# Side-chain swaps in a nanobody against an ABM domain protein

A helical methionine marked the site on this target, an ABM domain-containing protein from Chloroflexota. Two of the nanobody's binding loops met on its side chain, amid a surface rich in acidic residues. All structures and effects on binding here were estimates from a structure prediction model, and none was measured.

Target sequence: MIAVIVKFQVKDEVKKQLANVDVARKHIQKVVEGCRNIPGLREKFFIMDPETYAQGAMLIWESREQFEEYMKSEEYQETVLDICEGDPSVEVYVHTANLIDGVLI

Starting nanobody: QVQLVESGGGLVQAGGSLRLSCAASGSISNVIAMGWYRQAPGKQRELVATIYAGGRTKYADSVKGRFTISRDNAKNTVYLQMNSLKPEDTAVYYCRHLIFQNDRLYPYWGQGTQVTVSS

Modelled complex:
């Protein structure tokens, strides 16, 4: 398995929209719905900087190949590339272990 | 490494057309986006057009309806068809690819090709 960190700044018009709590909630719900059936995605932790509205995620994937196919998908284009100011940052690591509530999994 | 080489620039009269090409060479793997930027004298470099791996395209408002981006994935080549050219389109045009390589996402730039539109 691999771990992936994705981070990006959002366009100004997106920042303004996400400053509205109801709009931000609906945006997250839409992104979560789009992630539900992505092949090989095991876990996704959504993160955001509340001062800049920079978006990000920490992801666990079954394989590198499935993540590479995801980056070429319409889902990645719509949820990252379309709203991104500049380029996203992507980093891939070997995922070694999870510790959840003191239990090693 | 990836090297980008632009071609097809030159001098053209207003109302004319040009087709830019950008060929990528080297060890090329997961190309996420291909695009064209331009820089006129005394101005900032601006996006002209992008084509994403999934096929979606985006254009600057100033070129919509006149410019068309396309690609040939087998040749790792991106094209910009520029029709109805205006003097304000005069700039150095740069090819740019966004490539996932070595566990990171990297932008690669060409050296640019001059486009000059005479009135």
């Amino acid at each position: 398995m691999i771990a992936v960190i994705v981070k990006f700044q959002v366009k100004d018009e997106v920042k303004k929209q996400l400053a509205n709590v109801d709009v931000a909630r609906k945006h997250i719900q839409k992104v979560v719905e789009g992630c539900r059936n992505i092949p090989g995605l095991r876990e996704k932790f959504f993160i955001m900087d509340p001062e800049t509205y920079a978006q990000g995620a920490m992801l666990i994937w079954e394989s590198r190949e499935q993540f590479e196919e995801y980056m070429k998908s319409e889902e990645y284009q719509e949820t990252v590339l379309d709203i991104c100011e500049g380029d996203p940052s992507v980093e891939v690591y070997v995922h070694t272990a999870n510790l959840i509530d003191g239990v090693l999994i | 490494q990836v090297q980008l080489v632009e071609s097809g620039g030159g001098l053209v009269q207003a109302g004319g057309s040009l087709r830019l090409s950008c060929a990528a060479s080297g060890s090329i793997s997961n190309v996420i986006a291909m695009g064209w930027y331009r820089q006129a004298p005394g101005k900032q470099r601006e996006l002209v057009a992008t084509i994403y791996a999934g096929g979606r395209t985006k254009y600057a408002d100033s070129v919509k309806g006149r410019f068309t981006i396309s690609r040939d994935n087998a040749k790792n080549t991106v094209y910009l068809q520029m029709n109805s050219l205006k003097p304000e389109d005069t700039a150095v045009y740069y090819c740019r690819h966004l490539i996932f390589q070595n566990d990171r996402l990297y932008p690669y730039w060409g050296q640019g090709t001059q486009v000059t539109v005479s009135s």

Numbering runs sequentially along each chain, without an antibody scheme. Every swap was in the nanobody, and each variant was built on and compared with the reference, the best design up to that point.

## Asp103 to Phe

In CDR3, Asp103 formed a salt bridge with the target's Arg64, packed against its strand residue Val92 and shared a backbone hydrogen bond with that valine. The swap to Phe was strongly disfavored by the calculation. Both Val92 contacts survived and the nanobody's Lys58 gained a hydrogen bond to the target's Leu81 backbone, but the salt bridge disappeared. A bulky, nonpolar ring was probably hard to accommodate beside the arginine.

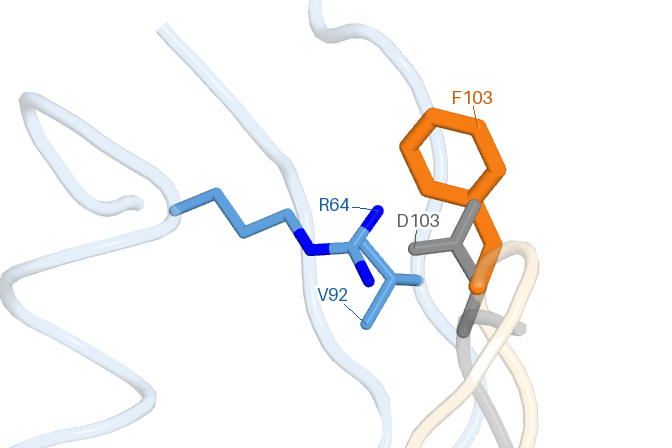
Asp103 to Phe near Arg64 and Val92, with the old side chain gray, the new one orange and target residues blue. Dashes in these pictures mark polar contacts in a single prediction; the discussion ignores those that don't recur across predictions.

## Gly54 to Ala

Gly54 in CDR2 only grazed the target's Lys72 and Gln77. Alanine here was expected to enhance affinity, and this variant became the reference. Ala54 packed against the target's Ser73 and Glu74, although the nanobody's Asn30 stopped packing on Lys72. The added methyl group likely filled a small gap and may have steadied the loop.

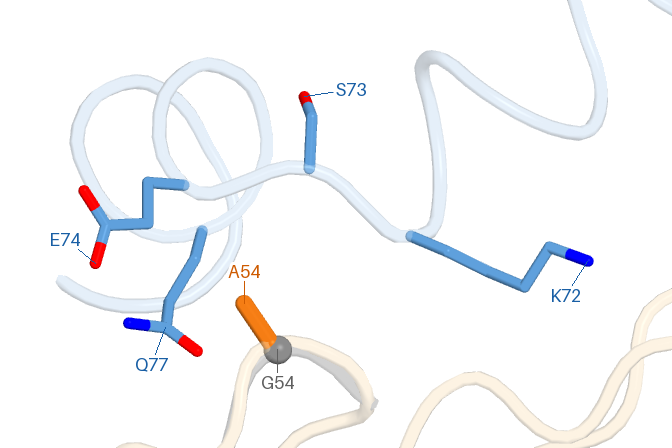
Gly54 to Ala, with the target's Lys72, Ser73, Glu74 and Gln77.

## Asn102 to Ser

Asn102 in CDR3 had no lasting contact with the target. With serine, the predicted effect was neutral, and the reference stood. Ser102 made no steady contact either, and the loss of a hydrogen bond from the nanobody's Asn30 to the target's Lys72 carried no evident cost.

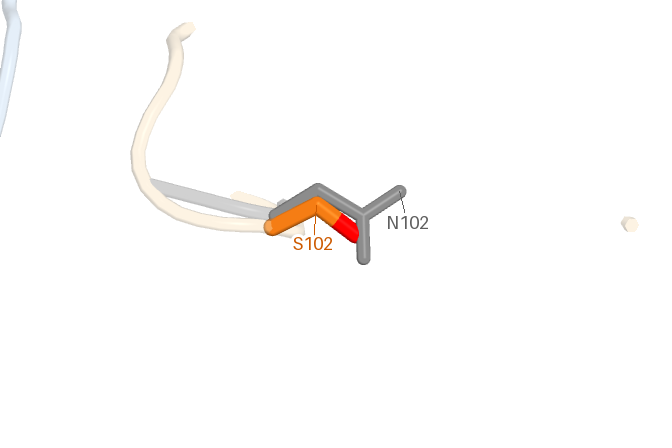
Asn102 to Ser, with no target residue near enough to draw.

## Ala53 to Ile, Asp103 to Glu, Leu105 to Phe and Pro107 to Thr

Ala53 rested on the target's Lys72, Asp103 held Arg64 and Val92, Leu105 lay against Pro88 and Val90, and Pro107 brushed Asp87. The calculation strongly disfavored swapping all four, and the variant was dropped. No reliable binding arrangement emerged. Three contacting side chains had grown, so crowding was plausible, but no single swap could be blamed.

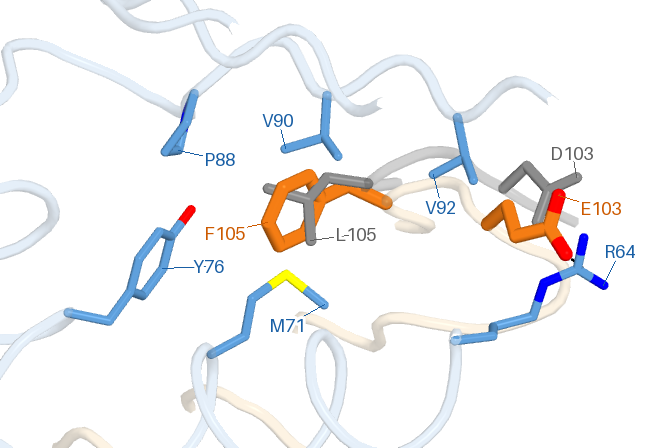
Leu105 to Phe and Asp103 to Glu, with target residues including Arg64, Pro88, Val90 and Val92.

## Asn30 to Gln, Tyr52 to Val, Arg56 to Ser and Arg104 to Met

Asn30 hydrogen-bonded to the target's Glu68 and Lys72, and Tyr52 packed on Gln77 and Leu81. Arg56 touched Gln77 and paired with Glu78 and Asp82, while Arg104 leaned on Glu91. The predicted effect of the combination was strongly negative, leaving the reference unchanged. The model could not place this nanobody with confidence. Removing an aromatic ring and two positive charges from an acidic site may have cost too much.

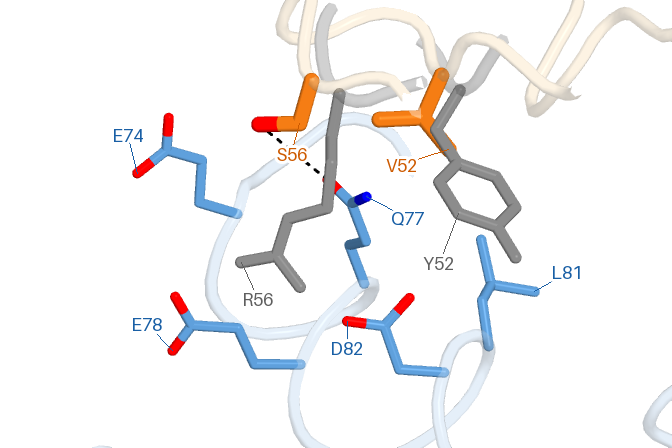
Arg56 to Ser and Tyr52 to Val, with the target's Glu74, Gln77, Glu78, Leu81 and Asp82.

## Leu98 to Tyr, Phe100 to Met, Asp103 to Phe and Pro107 to Gln

Within CDR3, Leu98 packed on the target's Asp87, which Pro107 just reached. Phe100 nestled among the target's Phe67, Glu68, Met71, Val90 and Val92, and Asp103 engaged Arg64 and Val92. Together these swaps were expected to reduce affinity sharply and were discarded. The modelled complex was too uncertain to yield contacts. Phe103 had already fared poorly alone, so the other three swaps could not be judged.

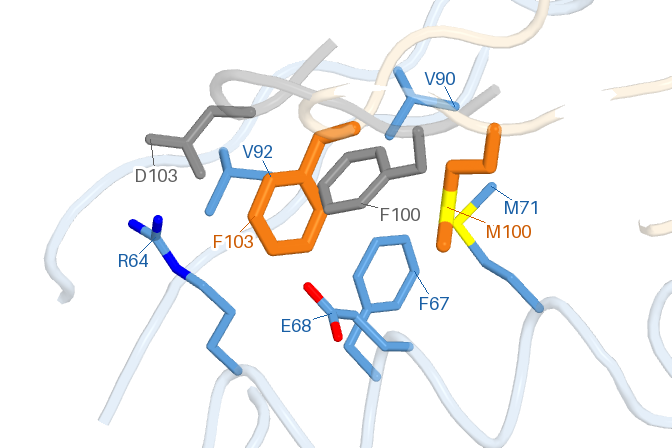
Phe100 to Met and Asp103 to Phe, with target residues including Arg64, Phe67, Met71 and Val92.

## Ala33 to Thr, Thr57 to Ile, Lys58 to Asn and Asp103 to Asn

Ala33 in CDR1 and Thr57 in CDR2 had no steady target contacts. Lys58 paired with the target's Asp82 but also sat near its like-charged Lys11, and Asp103 bridged to Arg64 and held Val92. This set was favored by the calculation and became the reference.

Thr33 lightly touched the target's Leu81, while Ile57 and Asn58 made no lasting contact. Asn103 hydrogen-bonded to Arg64 and kept both Val92 contacts. The nanobody's Ala54 now packed on the target's Gln77, and its Gly55 backbone hydrogen-bonded to the same residue. Meanwhile, the nanobody's Asn30 lost its hydrogen bond to Glu68, and Arg56 its salt bridge to Glu78. Better seating of CDR2 or relief of lysine repulsion may have helped, but the gain belonged to the set as a whole.

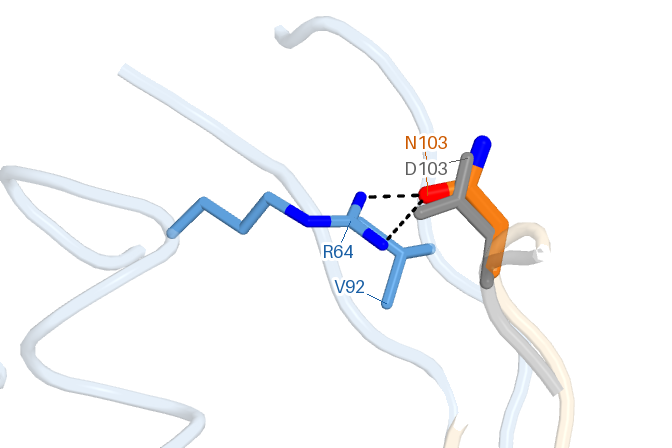
Asp103 to Asn, with the target's Arg64 and Val92.

## Arg56 to Gln

Arg56 in CDR2 formed a salt bridge with the target's Asp82, packed on Gln77 and hydrogen-bonded to it through the backbone. Glutamine had a large negative predicted effect and was not kept. It still packed on and hydrogen-bonded to Gln77, but the salt bridge was gone. The nanobody's Ala54 also let go of Ser73 and Gln77, and Gly55 lost its hydrogen bond. The charge pair probably anchored this whole turn.

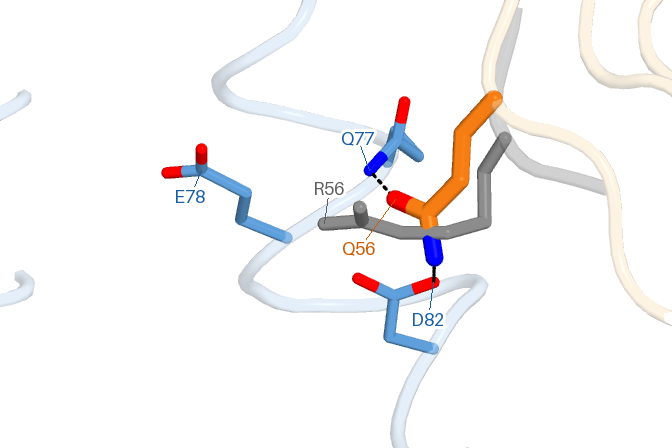
Arg56 to Gln, with the target's Gln77, Glu78 and Asp82.

## Thr33 to Ser

Thr33 made only a glancing contact with the target's Leu81. Serine was expected to reduce affinity, so threonine stayed. Ser33 had no steady contact, and the hydrogen bond between the nanobody's Gly55 and the target's Gln77 vanished. Threonine's methyl group may have helped support the neighboring CDR2.

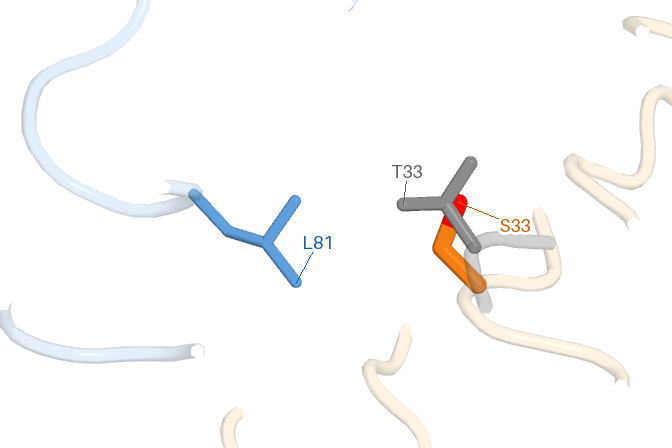
Thr33 to Ser, beside the target's Leu81.

## Asn103 to Gly

Asn103 hydrogen-bonded to the target's Arg64 and met Val92 through both packing and a backbone hydrogen bond. The calculation was indifferent to glycine, and the reference was retained. Gly103 kept only the backbone bond, while the nanobody's Asn30 regained its hydrogen bond to the target's Glu68. The Arg64 link thus seemed dispensable, suggesting that phenylalanine's penalty had come from its bulk.

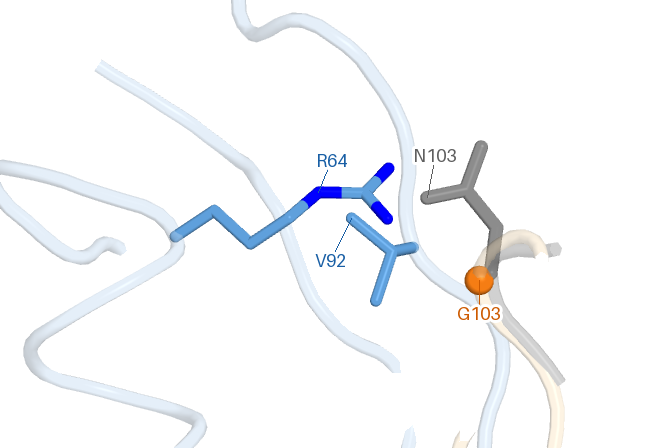
Asn103 to Gly, with the target's Arg64 and Val92.

## Ile32 to Val

Ile32 in CDR1 packed against the target's Met71 and Leu81. Valine was expected to leave affinity about the same and was not adopted. It kept both contacts and added the target's Tyr76, so either branched, nonpolar side chain apparently suited this patch.

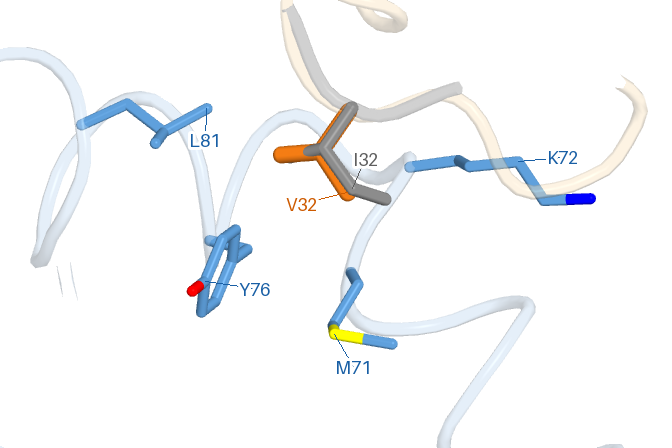
Ile32 to Val, with the target's Met71, Lys72, Tyr76 and Leu81.

## Phe100 to Tyr

Phe100 lay between helix and strand, touching the target's Arg64, Phe67, Glu68, Met71, Val90 and Val92. For tyrosine the predicted effect was negligible, and phenylalanine remained. Tyr100 hydrogen-bonded to Arg64 instead of packing on it and lost Phe67, but kept the rest. The polar gain may have offset the lost packing.

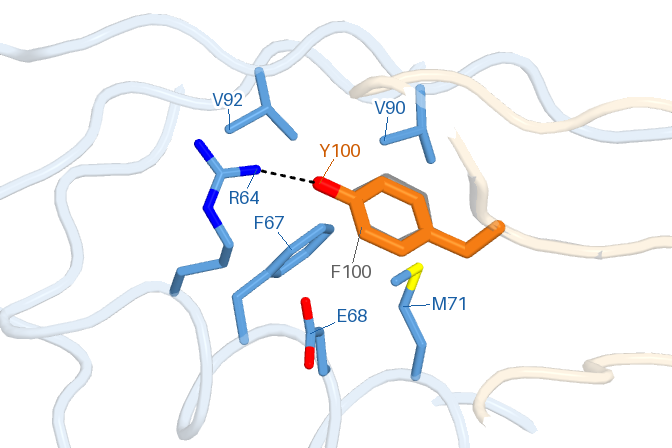
Phe100 to Tyr, among the target's Arg64, Phe67, Glu68, Met71, Val90 and Val92.

## Ala54 to Lys

Ala54 fitted against the target's Ser73, Glu74 and Gln77. Lysine was heavily disfavored by the calculation and set aside. It packed on the target's Lys72 and Ser73, and the backbones of the nanobody's Gly55 and Arg56 both lost their hydrogen bonds to Gln77. The nanobody's Tyr52 traded its bond to the Leu81 backbone for one to Asp82. A long, positive side chain next to another lysine probably pushed the turn out of place.

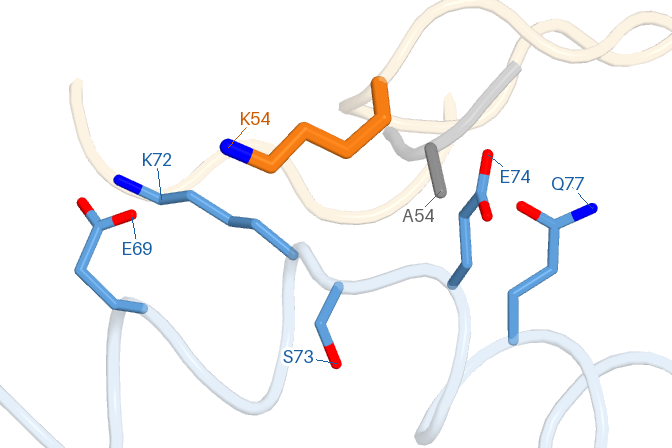
Ala54 to Lys, with the target's Glu69, Lys72, Ser73, Glu74 and Gln77.

## Ala53 to Val, Leu98 to Ile, Arg104 to Tyr and Leu105 to Tyr

Ala53 touched the target's Lys72, Leu98 its Asp87, Arg104 its Glu91, and Leu105 its Pro88 and Val90. A steep drop in affinity was expected from these swaps, and the reference stood. No dependable complex was predicted. Adjacent tyrosines may have fitted poorly along the target's strand, though the cause could not be isolated.

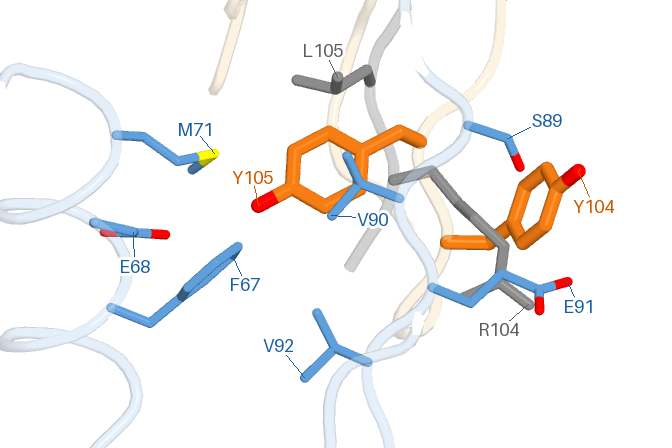
Leu105 to Tyr and Arg104 to Tyr, with target residues including Met71, Val90, Glu91 and Val92.

## Thr33 to Leu

Thr33 sat just within reach of the target's Leu81. The predicted effect of leucine was strongly negative, and it was not carried forward. Despite its size, Leu33 made no steady contact, and the nanobody's Gly55 again lost its bond to the target's Gln77. With smaller and larger residues both disfavored, threonine's shape seemed to matter, perhaps within the nanobody itself.

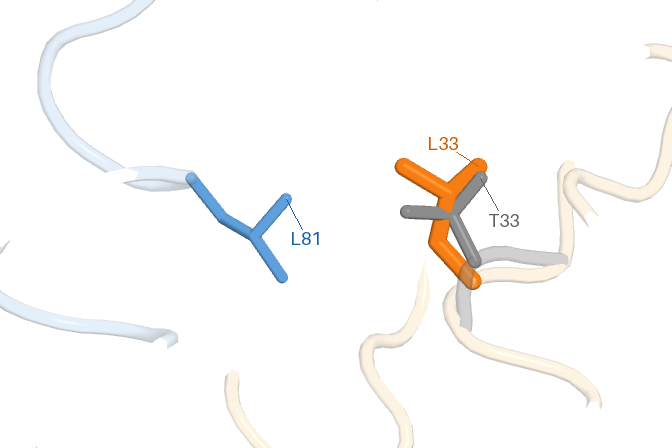
Thr33 to Leu, beside the target's Leu81.

## Asn103 to Asp

Asn103 linked to the target's Arg64 and Val92 as before. Restoring aspartate was neither favored nor disfavored by the calculation, so asparagine stayed. The Arg64 salt bridge returned and both Val92 contacts persisted. The earlier gain from four swaps therefore probably arose among positions 33, 57 and 58.

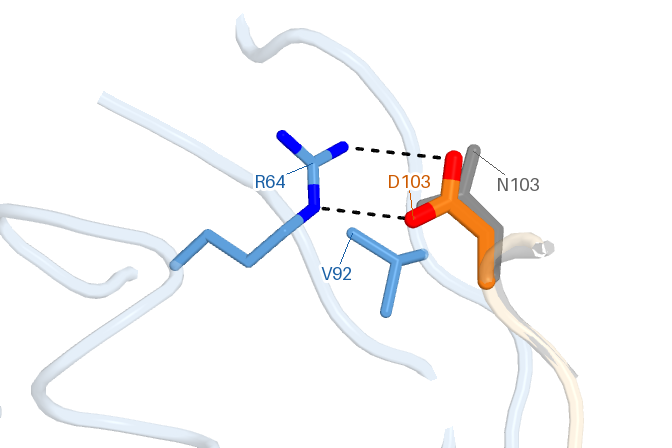
Asn103 to Asp, with the target's Arg64 and Val92.

## The resulting design

The best design combined Gly54 to Ala with Ala33 to Thr, Thr57 to Ile, Lys58 to Asn and Asp103 to Asn. It was strongly favored over the starting nanobody by the calculation, and its interface was modelled with confidence.

Final nanobody: QVQLVESGGGLVQAGGSLRLSCAASGSISNVITMGWYRQAPGKQRELVATIYAAGRINYADSVKGRFTISRDNAKNTVYLQMNSLKPEDTAVYYCRHLIFQNNRLYPYWGQGTQVTVSS

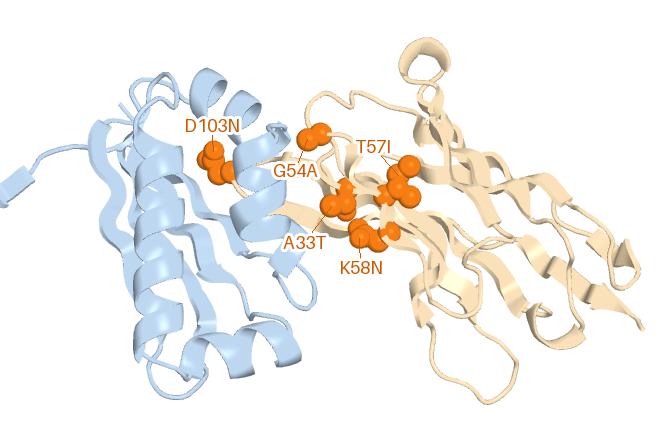
The final complex, with the target pale blue, the nanobody pale orange and the side chains that differ from the start as orange spheres.

## What the predictions favor

In CDR2, the predictions favored a small alanine at 54 and an arginine at 56 facing the target's Asp82. Threonine was preferred to serine or leucine at 33. Every disfavored single swap at these three positions broke the hydrogen bond from the nanobody's Gly55 to the target's Gln77, making that bond a useful sign of a well-seated loop.

Against the target's Met71, either Ile or Val served at 32, and either Phe or Tyr at 100. Position 103 accepted Asp, Asn or Gly, each keeping the backbone bond to the target's Val92. The nanobody's Tyr52, Ala53, Leu98, Arg104 and Leu105 also lined the interface but were never swapped alone, and Arg96, paired with the target's Asp87, went untested.

The predictions argued against phenylalanine at 103, lysine at 54, losing the charge at 56, and replacing several packing residues at once.